# Reshaping a minibinder against an algal ankyrin repeat protein

The target was an ankyrin repeat domain-containing protein from the green alga Gonium pectorale, possibly a single domain of it. The site lay mostly on helices and their connecting loops, and the binder was a 71-residue minibinder with two helices.

Target sequence: MRPSNVADAARFSGSVELLGWLRERGCPWDATACEGAAEGGCEEALEWLAERGCPMPGDGSPYVAACRNGDLAMLRCLQRLGVAWGPPGAVFHEAMRADANLAVLRWLLEAGCSFDYVAAREALVPRAEKCSGVAELLEQLGQRWGLREGQR

Starting binder: NEEEEIKAMKKLLKEFKEFLDRILKWFKKQGIEISKEDFKMIKKIFYKMFKKRFKKISRKKRRRKKREEDQ

Structure prediction before any mutation:
Amino acid sequence: MRPSNVADAARFSGSVELLGWLRERGCPWDATACEGAAEGGCEEALEWLAERGCPMPGDGSPYVAACRNGDLAMLRCLQRLGVAWGPPGAVFHEAMRADANLAVLRWLLEAGCSFDYVAAREALVPRAEKCSGVAELLEQLGQRWGLREGQR
Amino acid sequence: NEEEEIKAMKKLLKEFKEFLDRILKWFKKQGIEISKEDFKMIKKIFYKMFKKRFKKISRKKRRRKKREEDQ
């Protein structure tokens, strides 16, 4: 799906002034605007969009964008606003694919982000060989998986 | 180096012009008039965004260079 002009404005500028100007003139918006604000790191733009009833994505894409950026502030903003996480495990998996830094992955675990342990292990093992912090995260994921399944 | 910074600036400027062009084409297609004051406001906002994006690119480059030096 090609981003709307409002989404591009949110991504490039993050200016609520420009967003308001576009909306006053009838520029359409859709769920890509929220993803754009997250990609641009523009918390004010995201809050502006949410307050005015802009459609929000249901697939977790704004969280993934924030993870790619290493942007913990945006992640907290998205959660505070109640933006949907999407399919179970999807955000965590995409964050791992994007080589998200350890702080992001730990935040996701603390936030209760669901994960597919088999997929997470596959994605993290190569990084765990090079970074003890990732190895510790992988161990924590394994412990959670074992508790959920009633086995290790 | 300065050559990579110039390249990054040119790429950012190109994206900026393409975005502006898409907005202007949309308004033309809709028959919506854009005043001189509106153009002035848009240019001012994009100038601020350009400076902000360039600072972000420079910061990311410094982080990568530091990591390479630590290895």
């Amino acid at each position: 799906m090609r981003p709307s002009n409002v989404a591009d404005a949110a991504r490039f500028s993050g200016s609520v002034e420009l967003l308001g100007w576009l909306r006053e003139r009838g520029c359409p918006w859709d769920a890509t605007a929220c993803e754009g604000a997250a990609e641009g790191g523009c918390e004010e733009a995201l809050e502006w969009l949410a307050e005015r009833g802009c459609p929000m994505p249901g697939d977790g894409s704004p969280y993934v964008a924030a993870c790619r950026n290493g942007d913990l502030a945006m992640l907290r903003c998205l959660q505070r606003l109640g933006v949907a996480w999407g399919p179970p495990g999807a955000v965590f998996h995409e964050a791992m694919r994007a080589d998200a830094n350890l702080a992001v992955l730990r935040w996701l675990l603390e936030a209760g982000c669901s994960f597919d342990y088999v997929a997470a292990r596959e994605a993290l093992v190569p990084r765990a060989e090079k970074c003890s912090g990732v190895a510790e995260l992988l161990e924590q994921l394994g412990q959670r998986w074992g508790l959920r399944e009633g086995q290790r | 180096n300065e050559e990579e910074e110039i390249k990054a600036m040119k790429k950012l400027l190109k994206e900026f012009k393409e975005f502006l062009d898409r907005i202007l084409k949309w308004f033309k297609k809709q028959g919506i008039e854009i005043s001189k004051e509106d153009f002035k406001m848009i240019k001012k906002i994009f100038y601020k965004m350009f400076k902000k994006r360039f600072k972000k690119i420079s910061r990311k480059k410094r982080r990568r260079k530091k990591r390479e030096e630590d290895q």

At the site, the target's hydrophobic Phe12, Leu18, Trp21 and Leu22 lay among charged residues such as Asp8, Glu17 and Arg25. Every structure described here, and every gain, loss or lack of change, was computed rather than measured.

## The surface around the target's Leu18 and Trp21

The first trial introduced asparagine in place of the binder's Asp38 and leucine in place of Phe46, and the result was a large decline in predicted binding. On the second helix, Asp38 had formed a hydrogen bond with the target's Trp21 and a salt bridge with its Arg25, while Phe46 had rested on its Leu18. The variant could not be placed reliably. Losing the charge, the aromatic ring or both may have been responsible.

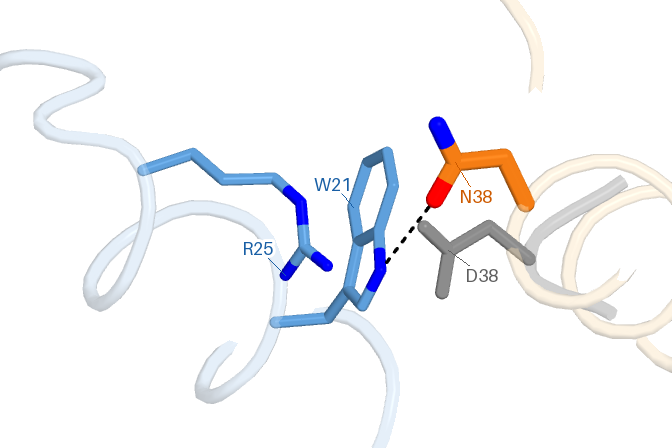
Asparagine in place of the binder's Asp38 beside the target's Trp21 and Arg25, with the old side chain gray, the new one orange and target residues blue. In every panel, a dashed line is a polar contact in that particular model; only those that persist from model to model count as bonds in the text.

With glutamate in place of Ile32 and tyrosine in place of Ile45, binding dropped, according to the model. Ile32, in the binder's loop, had only grazed the target's Arg25, whereas Ile45 had sat against the target's Ser15 and Leu18. No dependable bound structure emerged. Tyrosine may have been too bulky there, though the glutamate could also have contributed.

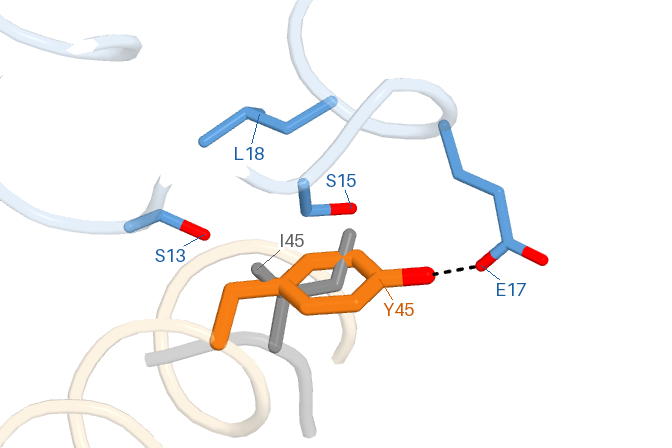
Tyrosine in place of the binder's Ile45, with the target's Ser13, Ser15, Glu17 and Leu18.

For asparagine in place of Lys56, the prediction was roughly flat binding. Neither side chain, farther along the second helix, made lasting contact with the target, which probably explained the indifference. The binder's Phe27 lost touch with the target's Leu22 at no evident cost.

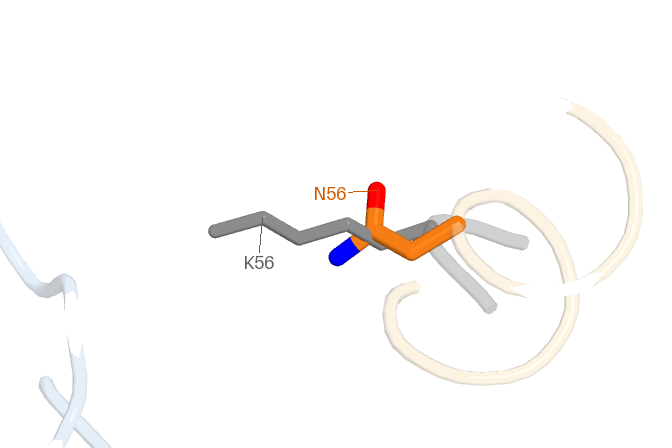
Asparagine in place of the binder's Lys56, with the old binder overlaid on the new pose and no target residue near enough to draw.

Assessing glutamate in place of Asp38 suggested essentially unchanged binding. The longer acid still lay against the target's Trp21 and paired with its Arg25, but gave up the hydrogen bond to Trp21. That bond therefore seemed dispensable, at least while the charge pair and packing remained.

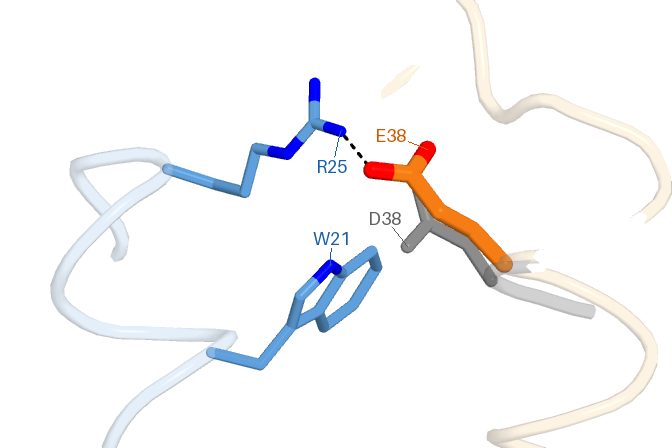
Glutamate in place of the binder's Asp38, with the target's Trp21 and Arg25.

## The contact faces of both binder helices

Given isoleucine in place of Glu15, the model expected binding to be about the same. Both side chains leaned on the target's Phe12 from the first helix. The carbon stem of a glutamate can itself cover part of an aromatic ring, so a hydrophobic replacement may have added little.

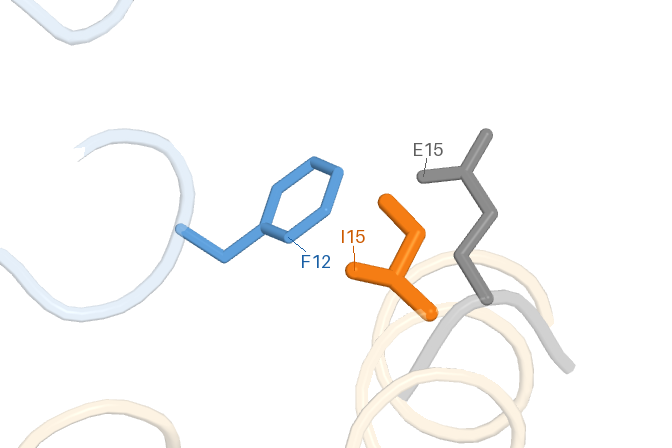
Isoleucine in place of the binder's Glu15, next to the target's Phe12.

The variant with tyrosine in place of Phe27 and histidine in place of Phe46 was predicted to bind far less strongly. Phe27, on the first helix, had nestled among the target's Trp21, Leu22, Arg25 and Cys27, and Phe46 had covered the target's Leu18. The binder's placement became uncertain. Both substitutions added polar atoms, which are costly to bury without hydrogen-bond partners, so either could have done the damage.

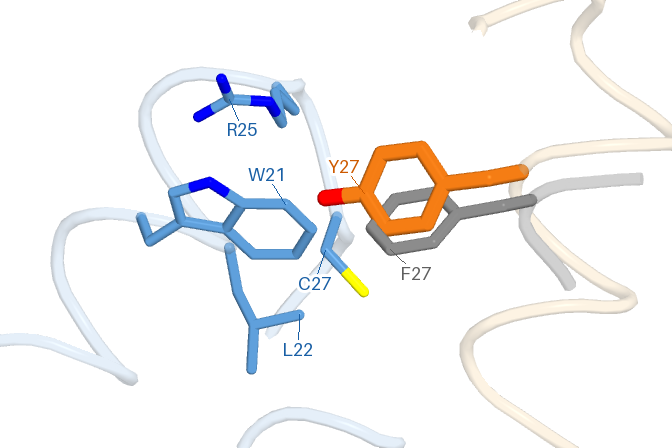
Tyrosine in place of the binder's Phe27, among the target's Trp21, Leu22, Arg25 and Cys27.

Introducing serine in place of Arg22 and glutamate in place of Ile23 brought a decline in computed binding. On the first helix, Arg22 had paired with the target's Asp8 while lying near its like-charged Arg2 and Arg11. Ile23 had touched the target's Asn5 and Leu22. An acid facing that leucine was a plausible cause, but no trustworthy complex emerged, and the two effects could not be separated.

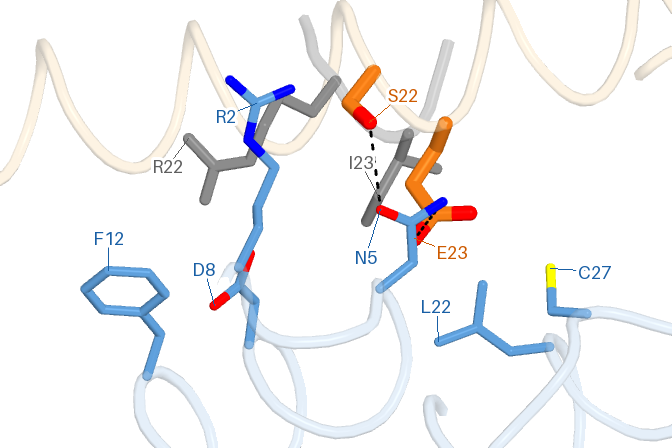
Serine and glutamate in place of the binder's Arg22 and Ile23, with the target's Arg2, Asn5, Asp8, Phe12, Leu22 and Cys27.

When threonine in place of Asp38 was tried with leucine in place of Phe46, modelled binding fell steeply. Threonine could not reproduce the salt bridge to the target's Arg25, leucine offered less surface to its Leu18, and the bound arrangement was again unresolved. Both trials with leucine at 46 also removed the acid at 38, so neither revealed which loss mattered more.

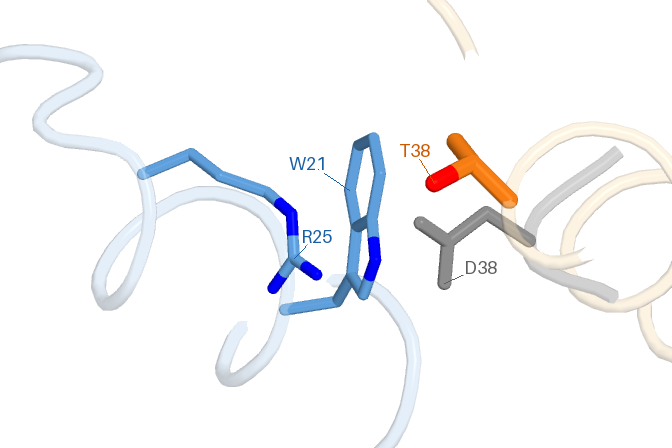
Threonine in place of the binder's Asp38, with the target's Trp21 and Arg25.

For asparagine in place of Arg22 and arginine in place of Lys44, the forecast was that binding went up. Asn22 only brushed the target's Asn5 and Asp8, giving up a salt bridge but removing a positive charge near the target's Arg2 and Arg11. On the second helix, Arg44 formed a salt bridge with the target's Glu17, where lysine had made no stable contact. The target's Phe12 also met the binder's Leu12 and Phe16 instead of Phe19. Reduced repulsion, the new charge pair or both could have helped. This variant replaced the starting binder as the best design so far.

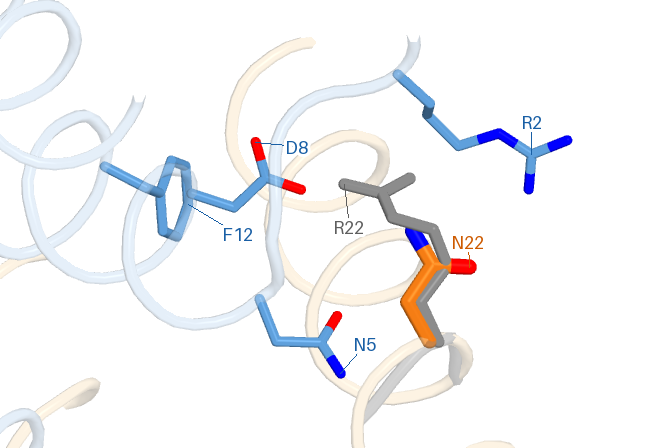
Asparagine in place of the binder's Arg22, with the target's Arg2, Asn5, Asp8 and Phe12.

Modelling valine in place of Glu15 with leucine in place of Ile23 suggested better binding. Val15 kept the contact with the target's Phe12, and Leu23 touched the target's Asn5 but not its Leu22. The binder's Phe46 gained contact with the target's Ser13, while the binder's Leu12, Phe16 and Arg53 lost interactions with Phe12. These exchanges did not clearly explain the gain or assign it to either substitution. Both were carried forward.

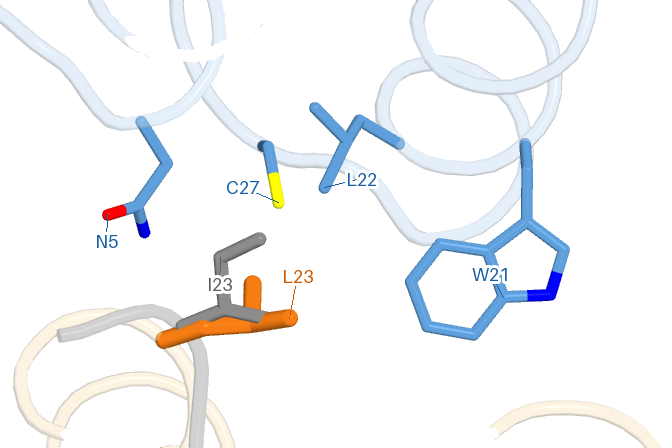
Leucine in place of the binder's Ile23, with the target's Asn5, Trp21, Leu22 and Cys27.

Given valine in place of Ile42, the model expected diminished binding relative to the best design so far. This second-helix residue met the target's Trp21 in both versions. Valine is one carbon smaller, so it probably covered the broad ring less snugly, even though the contact survived.

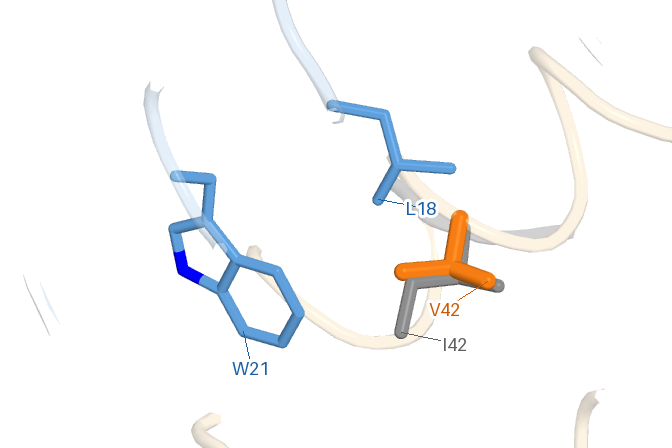
Valine in place of the binder's Ile42, with the target's Leu18 and Trp21.

The variant with asparagine in place of Gln30 and leucine in place of Arg64 was predicted to bind about as strongly. These positions, on the first and second helices respectively, had no persistent target partner before or after, which fitted the neutral result. The binder's Met49 lost contact with the target's Phe12. Neither substitution was kept.

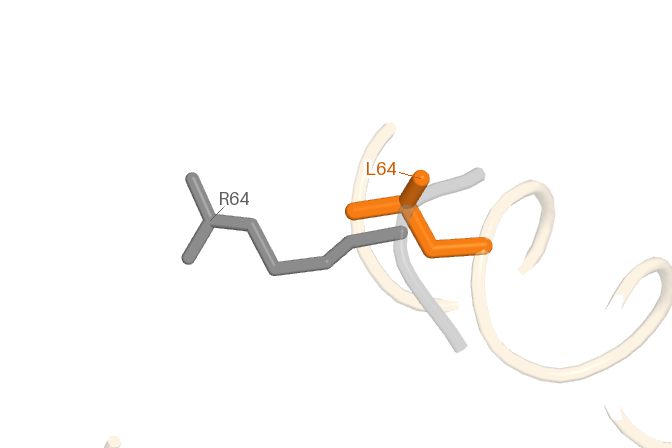
Leucine in place of the binder's Arg64, with the old binder overlaid on the new pose and no target residue close enough to show.

Putting leucine in place of Phe27 and glycine in place of Met41 produced a large decline in expected binding. Phe27 had lain against the target's Trp21 and Arg25, and Met41 against its Glu17 and Trp21. The model found no convincing placement. Both substitutions removed bulk around the same tryptophan, and glycine may also have loosened the second helix.

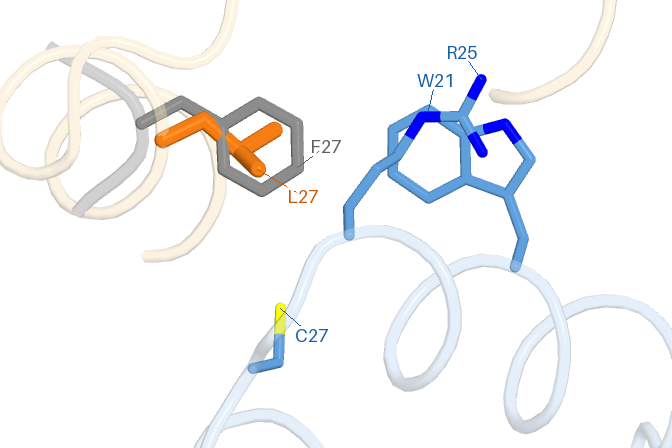
Leucine in place of the binder's Phe27, with the target's Trp21, Arg25 and Cys27.

## The target's stretch from Ser13 to Leu18

With leucine in place of Ile45, binding rose, according to the model. Isoleucine had touched the target's Ser15, Glu17 and Leu18; leucine kept the latter two and added a backbone hydrogen bond to the target's Ser13. The binder's Leu12 regained the target's Phe12, and the binder's Phe19 reached the target's Asn5 and Leu22. Meanwhile, the target's Glu17 lost its contact with Met41 and its salt bridge with Arg44, and the target's Trp21 lost its hydrogen bond with Asp38. Leucine branches farther from the backbone and suits helices well, which may have let the binder settle more closely. It joined the best design so far.

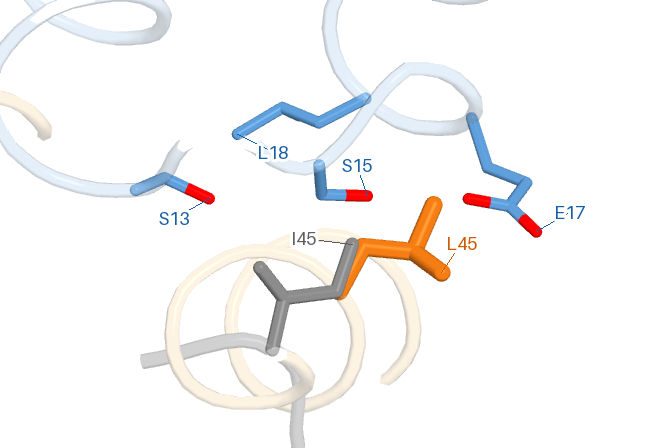
Leucine in place of the binder's Ile45, with the target's Ser13, Ser15, Glu17 and Leu18.

For valine in place of the new Leu45, the computed verdict was that binding went down. Valine touched the target's Ser15 and Leu18 but lacked the hydrogen bond to Ser13. The binder's Asp38 and Met41 gained interactions, while its first helix lost contacts with the target's Phe12 and Leu22. Valine, like isoleucine, branches next to the backbone, so this partial reversal suggested that shape mattered here as well as hydrophobicity. Leucine stayed.

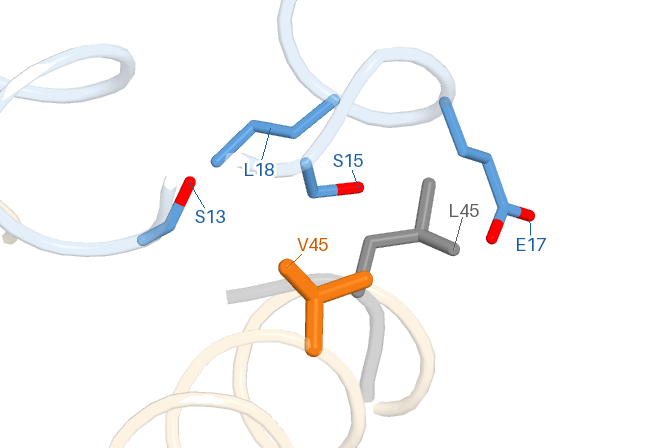
Valine in place of the binder's Leu45, with the target's Ser13, Ser15, Glu17 and Leu18.

## The middle of the first helix and the lysines of the second

Evaluating valine in place of Phe19 with histidine in place of Lys48 pointed to much poorer predicted binding. Phe19 had spanned the target's Asn5, Asp8, Ala9 and Leu22, whereas valine reached only its Asp8 and Phe12. Histidine, usually uncharged, did not keep the salt bridge from Lys48 to the target's Glu17. The binder shifted and lost hydrogen bonds to the target's Phe12 and Ser13. Either substitution could have unseated it.

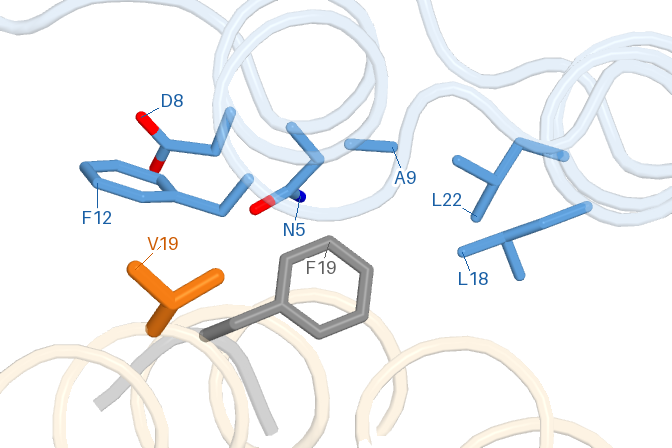
Valine in place of the binder's Phe19, with the target's Asn5, Asp8, Ala9, Phe12, Leu18 and Leu22.

Given histidine in place of Asp21 and arginine in place of Lys52, the model expected weaker binding. Binder position 21 had no regular target contact in either form. Lys52 had paired with the target's Glu44, and arginine did not, despite carrying the same charge. Contacts with the target's Phe12 and Cys131 also disappeared. The missing salt bridge was a plausible cause, although an indirect effect of the histidine remained possible.

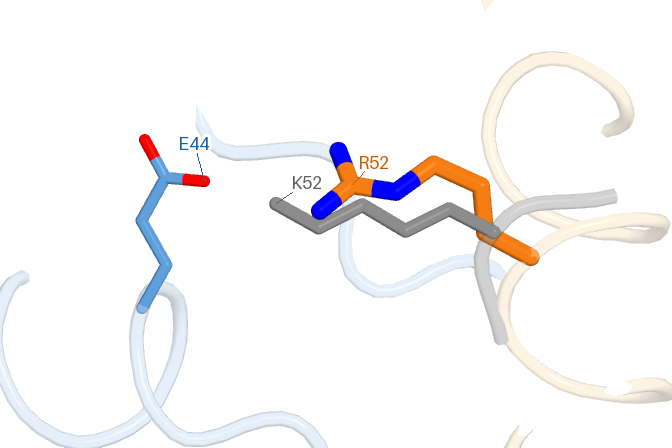
Arginine in place of the binder's Lys52, with the target's Glu44.

## The whole interface

The best design overall carried valine in place of Glu15, asparagine in place of Arg22, leucine in place of Ile23, arginine in place of Lys44 and leucine in place of Ile45. It was predicted to bind far better than the starting binder, with a confidently modelled interface.

Final binder: NEEEEIKAMKKLLKVFKEFLDNLLKWFKKQGIEISKEDFKMIKRLFYKMFKKRFKKISRKKRRRKKREEDQ

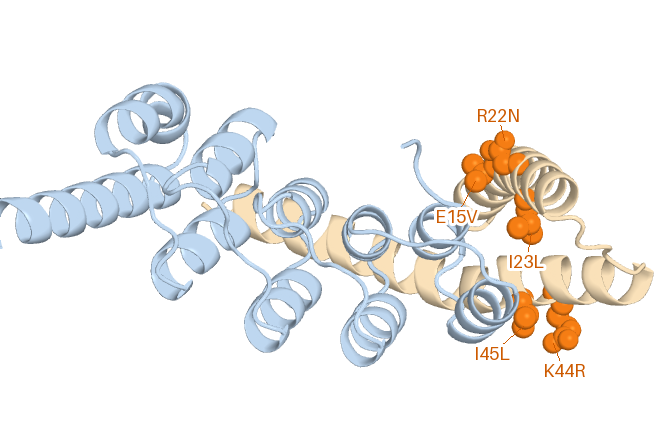
The final complex, with the target pale blue, the binder pale orange and the side chains that differ from the start as orange spheres.

The predictions favored a hydrophobic face across both binder helices. On the first, Phe19 and Leu23 covered the target's Asn5 and Leu22, Leu12 and Val15 met its Phe12, and Trp26 lay on its loop from Gly26 to Pro28. The binder's Phe27, Met41 and Ile42 surrounded the target's Trp21, while Leu45 and Phe46 engaged the target's Ser13 and Leu18. The clearest preferences, each isolated by single substitutions, were leucine at 45 and isoleucine over valine at 42.

Around that face, the predictions favored an acid of either length at binder position 38, neutral asparagine at 22 together with arginine at 44, and lysines at 48 and 52 facing the target's Glu17 and Glu44. They disfavored smaller side chains at 19, 27, 41 and 46, and more polar ones at 23, 27 and 46. These latter preferences rested largely on paired substitutions, so each individual position remained less certain.